A nanobody against a gammaproteobacterial DNA transformation protein

The target belongs to the DNA transformation proteins and their relatives in Gammaproteobacteria, and its sequence may be a single domain: MTASASQKDQDLLELRNLGMASVNILRAIGINTYQDLAQVGAVEAYRRIKARGIHVSKVMLYALQGALMDVHWNDLSPSLKAQLVAEAESPAVSAVEAQ

The starting nanobody is: QVQLVESGGGLVQPGGSLRLSCAASGFSFSSNYPLLMGWFRQAPGQGLEAVAAIYVARGQTYYADSVKGRFTISRDNSKNTLYLQMNSLRAEDTAVYYCAAALFPSGSLLGSFSYWGQGTLVTVSS

Structure prediction before any mutation:
Amino acid sequence: MTASASQKDQDLLELRNLGMASVNILRAIGINTYQDLAQVGAVEAYRRIKARGIHVSKVMLYALQGALMDVHWNDLSPSLKAQLVAEAESPAVSAVEAQ
Amino acid sequence: QVQLVESGGGLVQPGGSLRLSCAASGFSFSSNYPLLMGWFRQAPGQGLEAVAAIYVARGQTYYADSVKGRFTISRDNSKNTLYLQMNSLRAEDTAVYYCAAALFPSGSLLGSFSYWGQGTLVTVSS
């Protein structure tokens, strides 16, 4: 599926849950806009942050997901939080799970 | 308990139009839940193909190159319903169309979608 890229893509500082520190971390891993974050996803972005040796808590994972959904990170359902953590802590998905 | 129920499929002539609907329960579009809704299709003997997707919160849309300019994904938050408007239909659009939802992207586009409807058949034939 092909995204329709736009010059009117939102800046990360406009997103809920994200302040300057979070945005600087995202920019350091090459995520500069809402569309970049949406394409990568909260879990993969979180993994990349940790892979760079940057220490972040699970609140960062929830904040990234909430930024995409425009929902305060603490208002994510407990079920969604649990699924995010499970995905972030699992090994990379193998091609075996695809048909 | 999430349920996605597609409707609106049927037989249509080439060049015609159809609108598919997907009633979503267990989600709340007005509360920006889930992250993504999408339409997928599978033609006889073919693999599953992503057709269109929409980010529920901000309304950003994505289309397969094969349907750009002919199909429009949309939703009505008050009805918790996803739509696919299909115009200028062609024989190659014949497929079972599935509504799907993703809570978060993971790995691959297909693997991101965890909730699926049963599908609705669209046949484009004279």
């Amino acid at each position: 599926m092909t995204a329709s890229a736009s010059q009117k893509d939102q800046d990360l500082l406009e997103l809920r849950n994200l302040g300057m520190a979070s945005v600087n971390i995202l920019r350091a891993i090459g995520i500069n806009t809402y569309q970049d974050l949406a394409q990568v996803g909260a879990v993969e972005a979180y993994r990349r942050i940790k892979a760079r040796g940057i220490h972040v808590s699970k609140v960062m994972l929830y904040a990234l997901q909430g930024a995409l959904m425009d929902v305060h990170w603490n208002d994510l359902s407990p079920s969604l939080k649990a699924q995010l953590v499970a995905e972030a802590e699992s090994p990379a998905v193998s091609a075996v799970e695809a048909q | 308990q999430v349920q996605l129920v597609e409707s609106g499929g049927g037989l249509v002539q080439p060049g015609g139009s159809l609108r598919l609907s997907c009633a979503a329960s267990g989600f709340s579009f007005s509360s920006n839940y889930p992250l993504l809704m999408g339409w997928f299709r599978q033609a006889p003997g073919q693999g599953l193909e992503a057709v269109a997707a929409i980010y529920v919160a901000r309304g950003q849309t994505y289309y397969a190159d094969s349907v750009k300019g002919r199909f429009t994904i949309s939703r009505d938050n008050s009805k918790n319903t996803l739509y696919l408007q299909m115009n200028s239909l062609r024989a190659e659009d014949t497929a079972v169309y599935y509504c799907a939802a993703a809570l978060f992207p993971s790995g691959s586009l297909l693997g991101s979608f965890s909730y699926w409807g049963q599908g609705t058949l669209v046949t484009v034939s004279s």

Numbering runs sequentially along each chain and follows no antibody scheme. All structures and binding outcomes here are computed predictions, not measurements.

The site combines the target's N-terminal tail with several helices and loops. The nanobody's CDR1 lies against target L68 and M69. CDR2 reaches target Q10, Y34 and A38 and, with the neighboring framework, holds the tail. CDR3 sets F104 among target V43, L80, Q83, L84 and E87. Each variant is made from the baseline, the best design so far, and compared with it.

With Q60→W/S106→K, predicted binding is much stronger. In CDR2, glutamine rests only on target Y34, whereas the broad tryptophan ring also reaches Q7, K8, D9 and Q35. In CDR3, serine's hydrogen bond to target E87 gives way to lysine packing against that acidic residue. Binder Y33 gains contact with target L80 and binder T61 a hydrogen bond to target S4, while binder R58 loses its salt bridge to target D70. Wider coverage and complementary charge may both help, but this variant cannot separate them. Both substitutions enter the baseline.

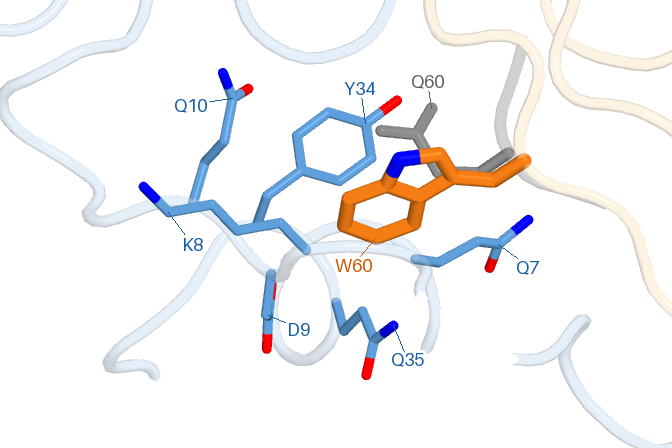
Q60→W beside target Q7, K8, D9, Y34 and Q35, with the old side chain gray, the new one orange and the target residues blue. Dashes in these pictures mark polar contacts in a single prediction; the text counts only contacts that most of the models share.

Y33→L comes out far behind in the prediction. This CDR1 tyrosine spans target M69 and L80, while leucine keeps only M69. Hydrogen bonds from binder N32 to the target's D70 backbone and from binder T61 to target S4 also disappear. The ring may help seat the loop in a way the shorter side chain cannot.

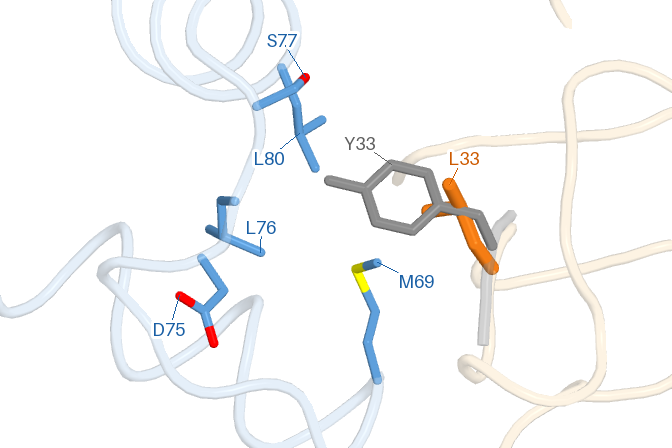
Y33→L with target M69, S77 and L80.

Predicted affinity falls steeply with A57→V/K106→S. In the baseline, A57 of CDR2 sits against target M69 and K106 against target E87, but the variant cannot be reliably placed on the target. Crowding by the branched valine and loss of the positive charge are both possible causes.

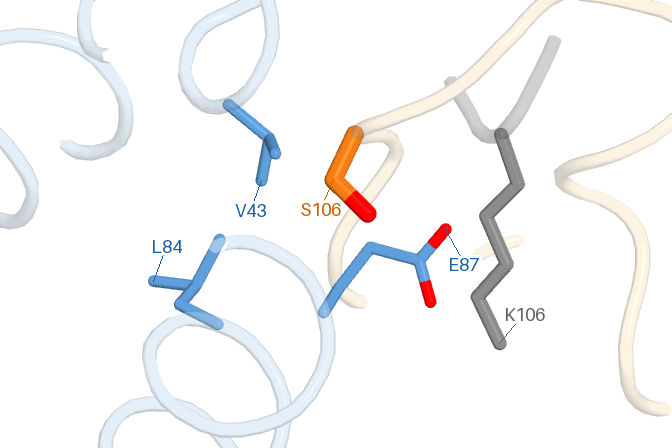
K106→S, laid onto the earlier design's pose, with target V43, L84 and E87.

The Y115→R variant is predicted to bind much more weakly. The CDR3 tyrosine only grazes target Q83, and arginine finds no lasting partner. So small a change in contacts does not explain the loss.

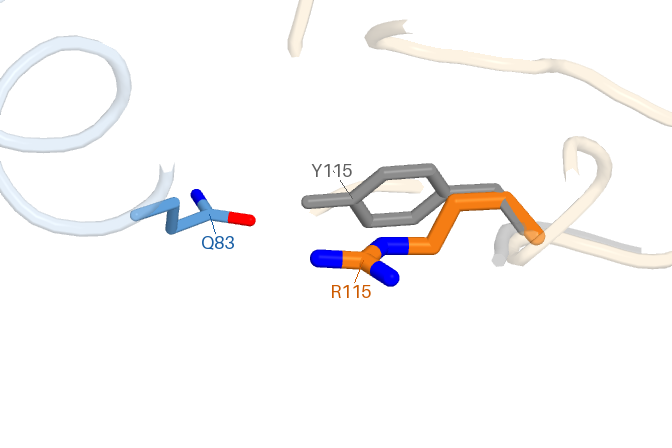
Y115→R with target Q83.

P105→S comes out ahead in the prediction and joins the baseline. Proline in CDR3 rests on target G41, whereas serine only brushes V40 and G41, so added contact is not the explanation. Releasing proline's backbone constraint may let the neighboring F104 and K106 settle more comfortably.

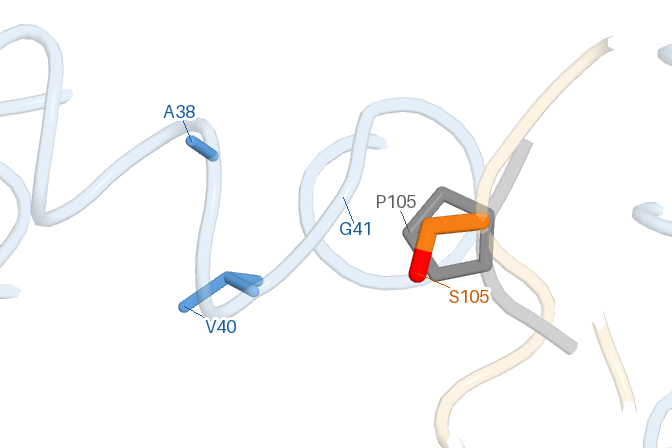
P105→S with target A38, V40 and G41.

For L35→W, predicted binding is far weaker. The CDR1 leucine meets the nonpolar side chains of target L68 and M69, and with tryptophan no dependable arrangement of the complex emerges. The large ring probably fits this patch poorly despite being hydrophobic.

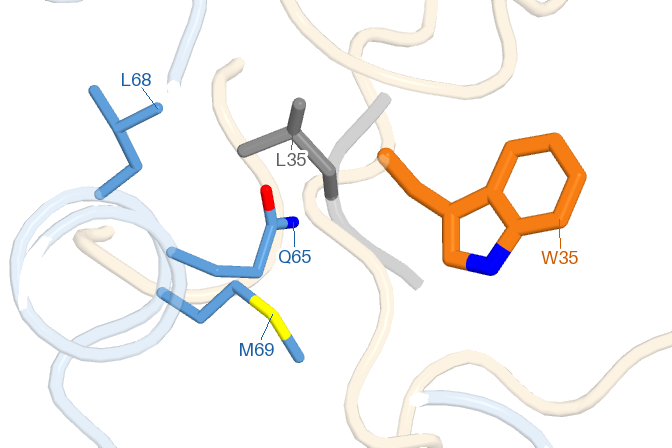
L35→W with target Q65, L68 and M69.

W60→V/L109→I leaves predicted affinity about the same, and the baseline stands. Valine keeps target Y34 but gives up Q7, D9 and Q35, while isoleucine in CDR3 loses leucine's contact with target M1. Binder T61 also loses its backbone hydrogen bond to target Q7, and binder L103 its contact with target L80. Tryptophan's wider footprint therefore seems dispensable, at least in this pairing.

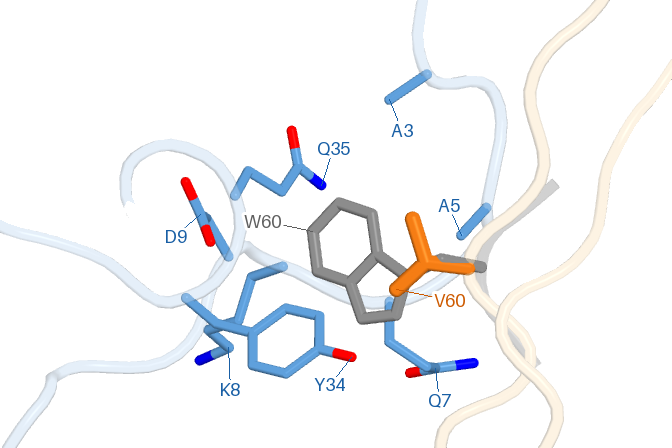
W60→V with target Q7, D9, Y34 and Q35.

The L35→H/S108→L variant comes out far behind in the prediction. It has no trustworthy modelled position. S108 in CDR3 has no stable target contact to lose, so suspicion falls on the polar histidine facing target L68 and M69, although the two effects are not separated.

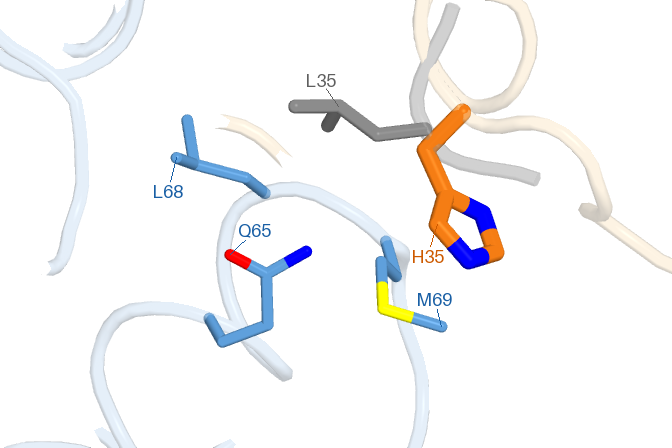
L35→H with target Q65, L68 and M69.

With N32→I, predicted affinity falls sharply. The CDR1 asparagine hydrogen-bonds to the target backbone at M69 and D70. In the variant the nanobody shifts, and isoleucine lies against target L80 while its backbone bonds to target Q65. Binder L35 loses target M69, and binder T61 its bond to target Q7. The amide appears to hold the loop in register, a job that a hydrocarbon side chain cannot take over.

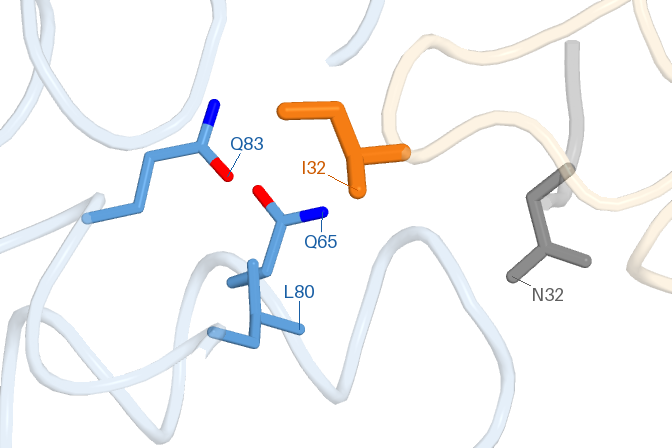
N32→I, with the old binder laid onto the new pose, beside target Q65, L80 and Q83.

Predicted binding is much weaker for L35→V/Y55→D. Baseline L35 covers target L68 and M69, and Y55 of CDR2 covers target A38, but the variant's placement is too uncertain to assign contacts. Both side chains become shorter and one becomes charged, so either could spoil the nonpolar packing.

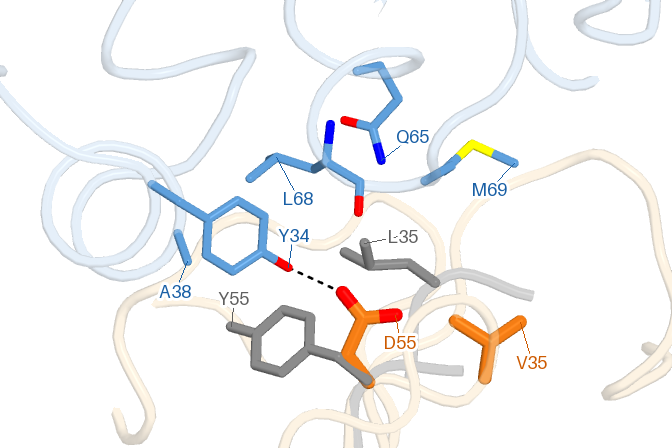
L35→V/Y55→D with target Y34, A38, L68 and M69.

The R58→E variant is predicted to bind far more weakly. This CDR2 arginine hydrogen-bonds to target Q10 and lies along target Y34, whereas glutamate yields no reliable complex. A negative charge near target D70 may be repelled.

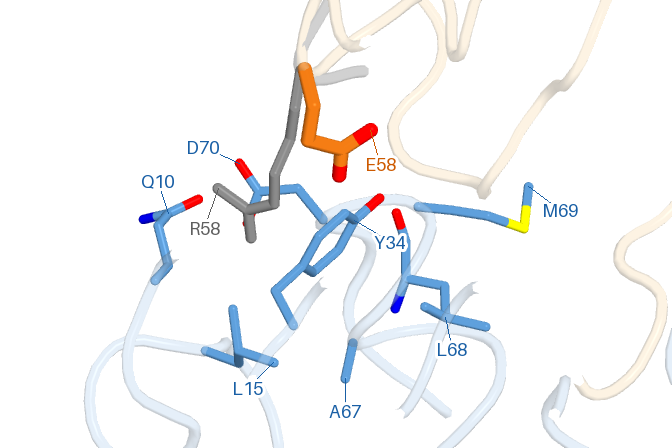
R58→E, laid onto the earlier design's pose, with target Q10, Y34 and D70.

P34→Y/S105→D brings a large fall in predicted affinity. Both original residues make only glancing contact, P34 of CDR1 with target M69 and S105 with target V40 and G41, and the variant cannot be placed with confidence. These contacts explain little, though altered loop shape, added bulk or the new charge could be responsible.

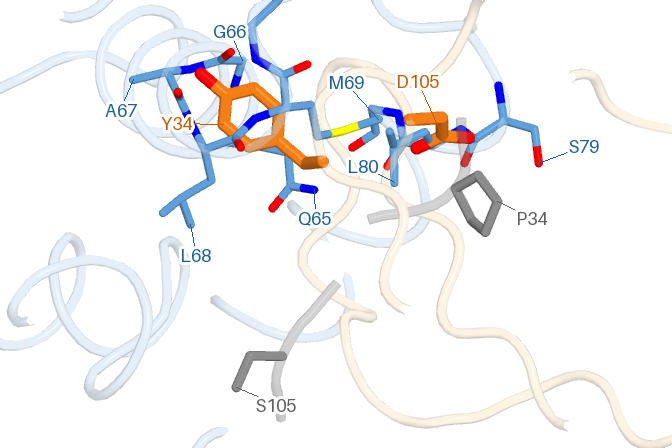
P34→Y/S105→D, laid onto the earlier design's pose, with target Q65, M69, D70 and L80.

In the prediction, N32→Y/K106→S comes out far behind. It removes both the amide that bonds to the target's M69 and D70 backbone and the lysine beside target E87, and no convincing docking remains. The result fits a need for asparagine at position 32, but either substitution may contribute.

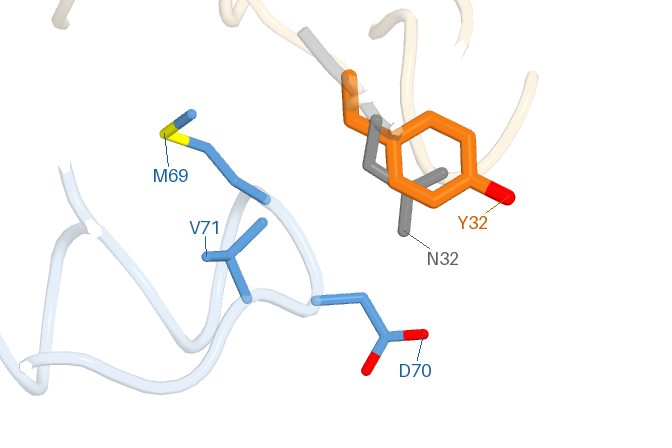
N32→Y with target M69, D70 and V71.

With Y115→L, predicted binding is essentially unchanged, and tyrosine stays in the baseline. The faint contact with target Q83 disappears, binder Y33 gains a hydrogen bond to the target's S77 backbone, and binder L103 loses target L80. Since leucine is tolerated, the earlier loss with arginine probably reflects something arginine introduces, perhaps its charge, rather than the missing ring.

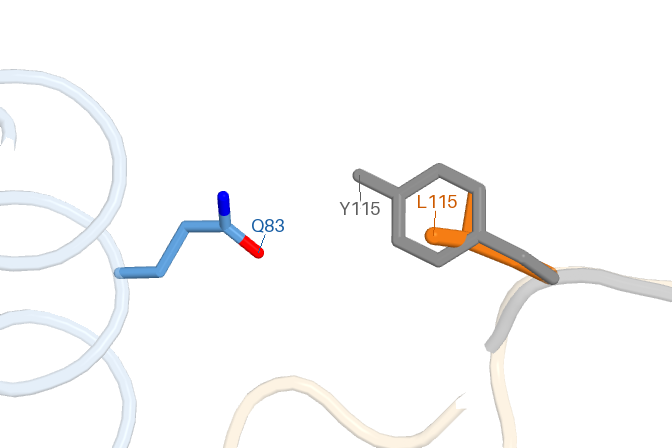
Y115→L with target Q83.

R58→M/S108→I comes out about level in the prediction and is not carried forward. Methionine loses the hydrogen bond to target Q10 but keeps Y34 and meets D70, while isoleucine reaches target A98, where serine had no steady partner. The nanobody shifts: its Y33 bonds to the target's S77 backbone, its W60 leaves target Y34, and its Y62 leaves target M1 and T2. Gains may offset losses, and in this pairing position 58 does without a positive charge.

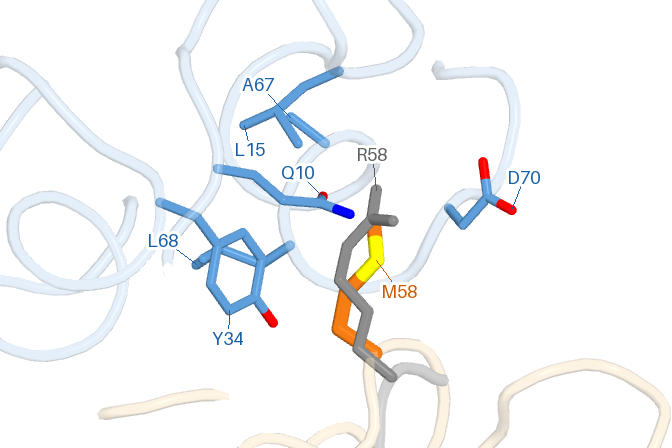
R58→M with target Q10, Y34 and D70.

For Y33→R/G107→L, predicted affinity falls a long way. Baseline Y33 rests on target M69, G107 of CDR3 has no persistent contact, and the variant settles into no credible position. Arginine may suit the methionine surface poorly, or the loop may need glycine's flexibility.

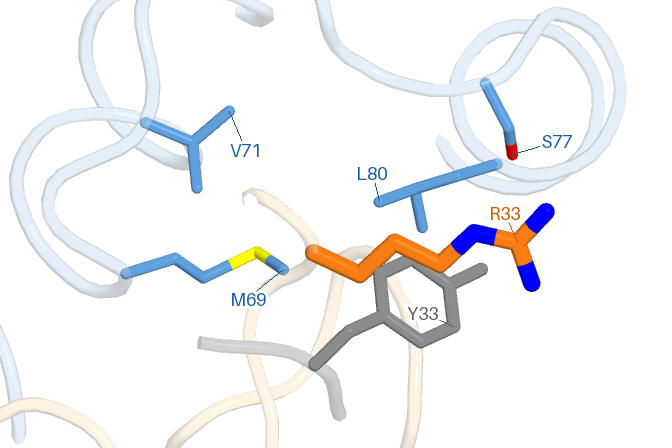
Y33→R, laid onto the earlier design's pose, with target M69, V71, S77 and L80.

The K106→S variant is predicted to bind more weakly. Lysine lies against target E87, whereas serine scarcely reaches it, and binder T61 loses its backbone hydrogen bond to target Q7. This isolates a benefit from lysine, plausibly through its length and positive charge. The loss is smaller than in the pairings with A57→V or N32→Y, which suggests that those substitutions carry costs of their own.

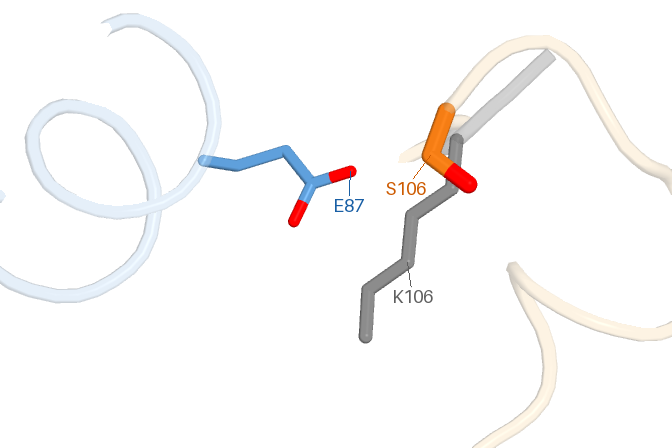
K106→S with target E87.

The best design overall carries Q60→W/P105→S/S106→K. It is predicted to bind much more tightly than the starting nanobody, with moderate confidence in the modelled interface. Its sequence is: QVQLVESGGGLVQPGGSLRLSCAASGFSFSSNYPLLMGWFRQAPGQGLEAVAAIYVARGWTYYADSVKGRFTISRDNSKNTLYLQMNSLRAEDTAVYYCAAALFSKGSLLGSFSYWGQGTLVTVSS

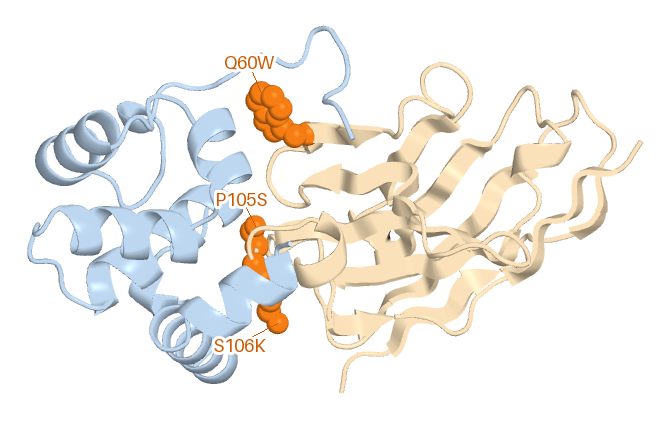
The whole final complex, with the target pale blue, the binder pale orange and the side chains that differ from the start as orange spheres.

Against this target, the predictions favor a closely fitted CDR1 around target L68, M69 and D70: asparagine at binder position 32 for hydrogen bonds to the backbone, tyrosine at 33 and a medium-sized nonpolar leucine at 35. Every variant that alters these positions comes out far behind. In CDR3 they favor serine over proline at 105 and lysine at 106, facing target E87. Binder F104 on the helical patch and binder residues 61 to 63 along the target's tail also carry the modelled interface, although no variant tests them.

CDR2 appears to allow more latitude near target Y34, with tryptophan or valine at 60 and arginine or methionine at 58, though each alternative is seen only alongside a second substitution. The predictions disfavor glutamate at 58, arginine at 115 and tryptophan at 35. On the less certain evidence of paired substitutions, they also favor leaving binder P34, Y55, A57 and G107 in place.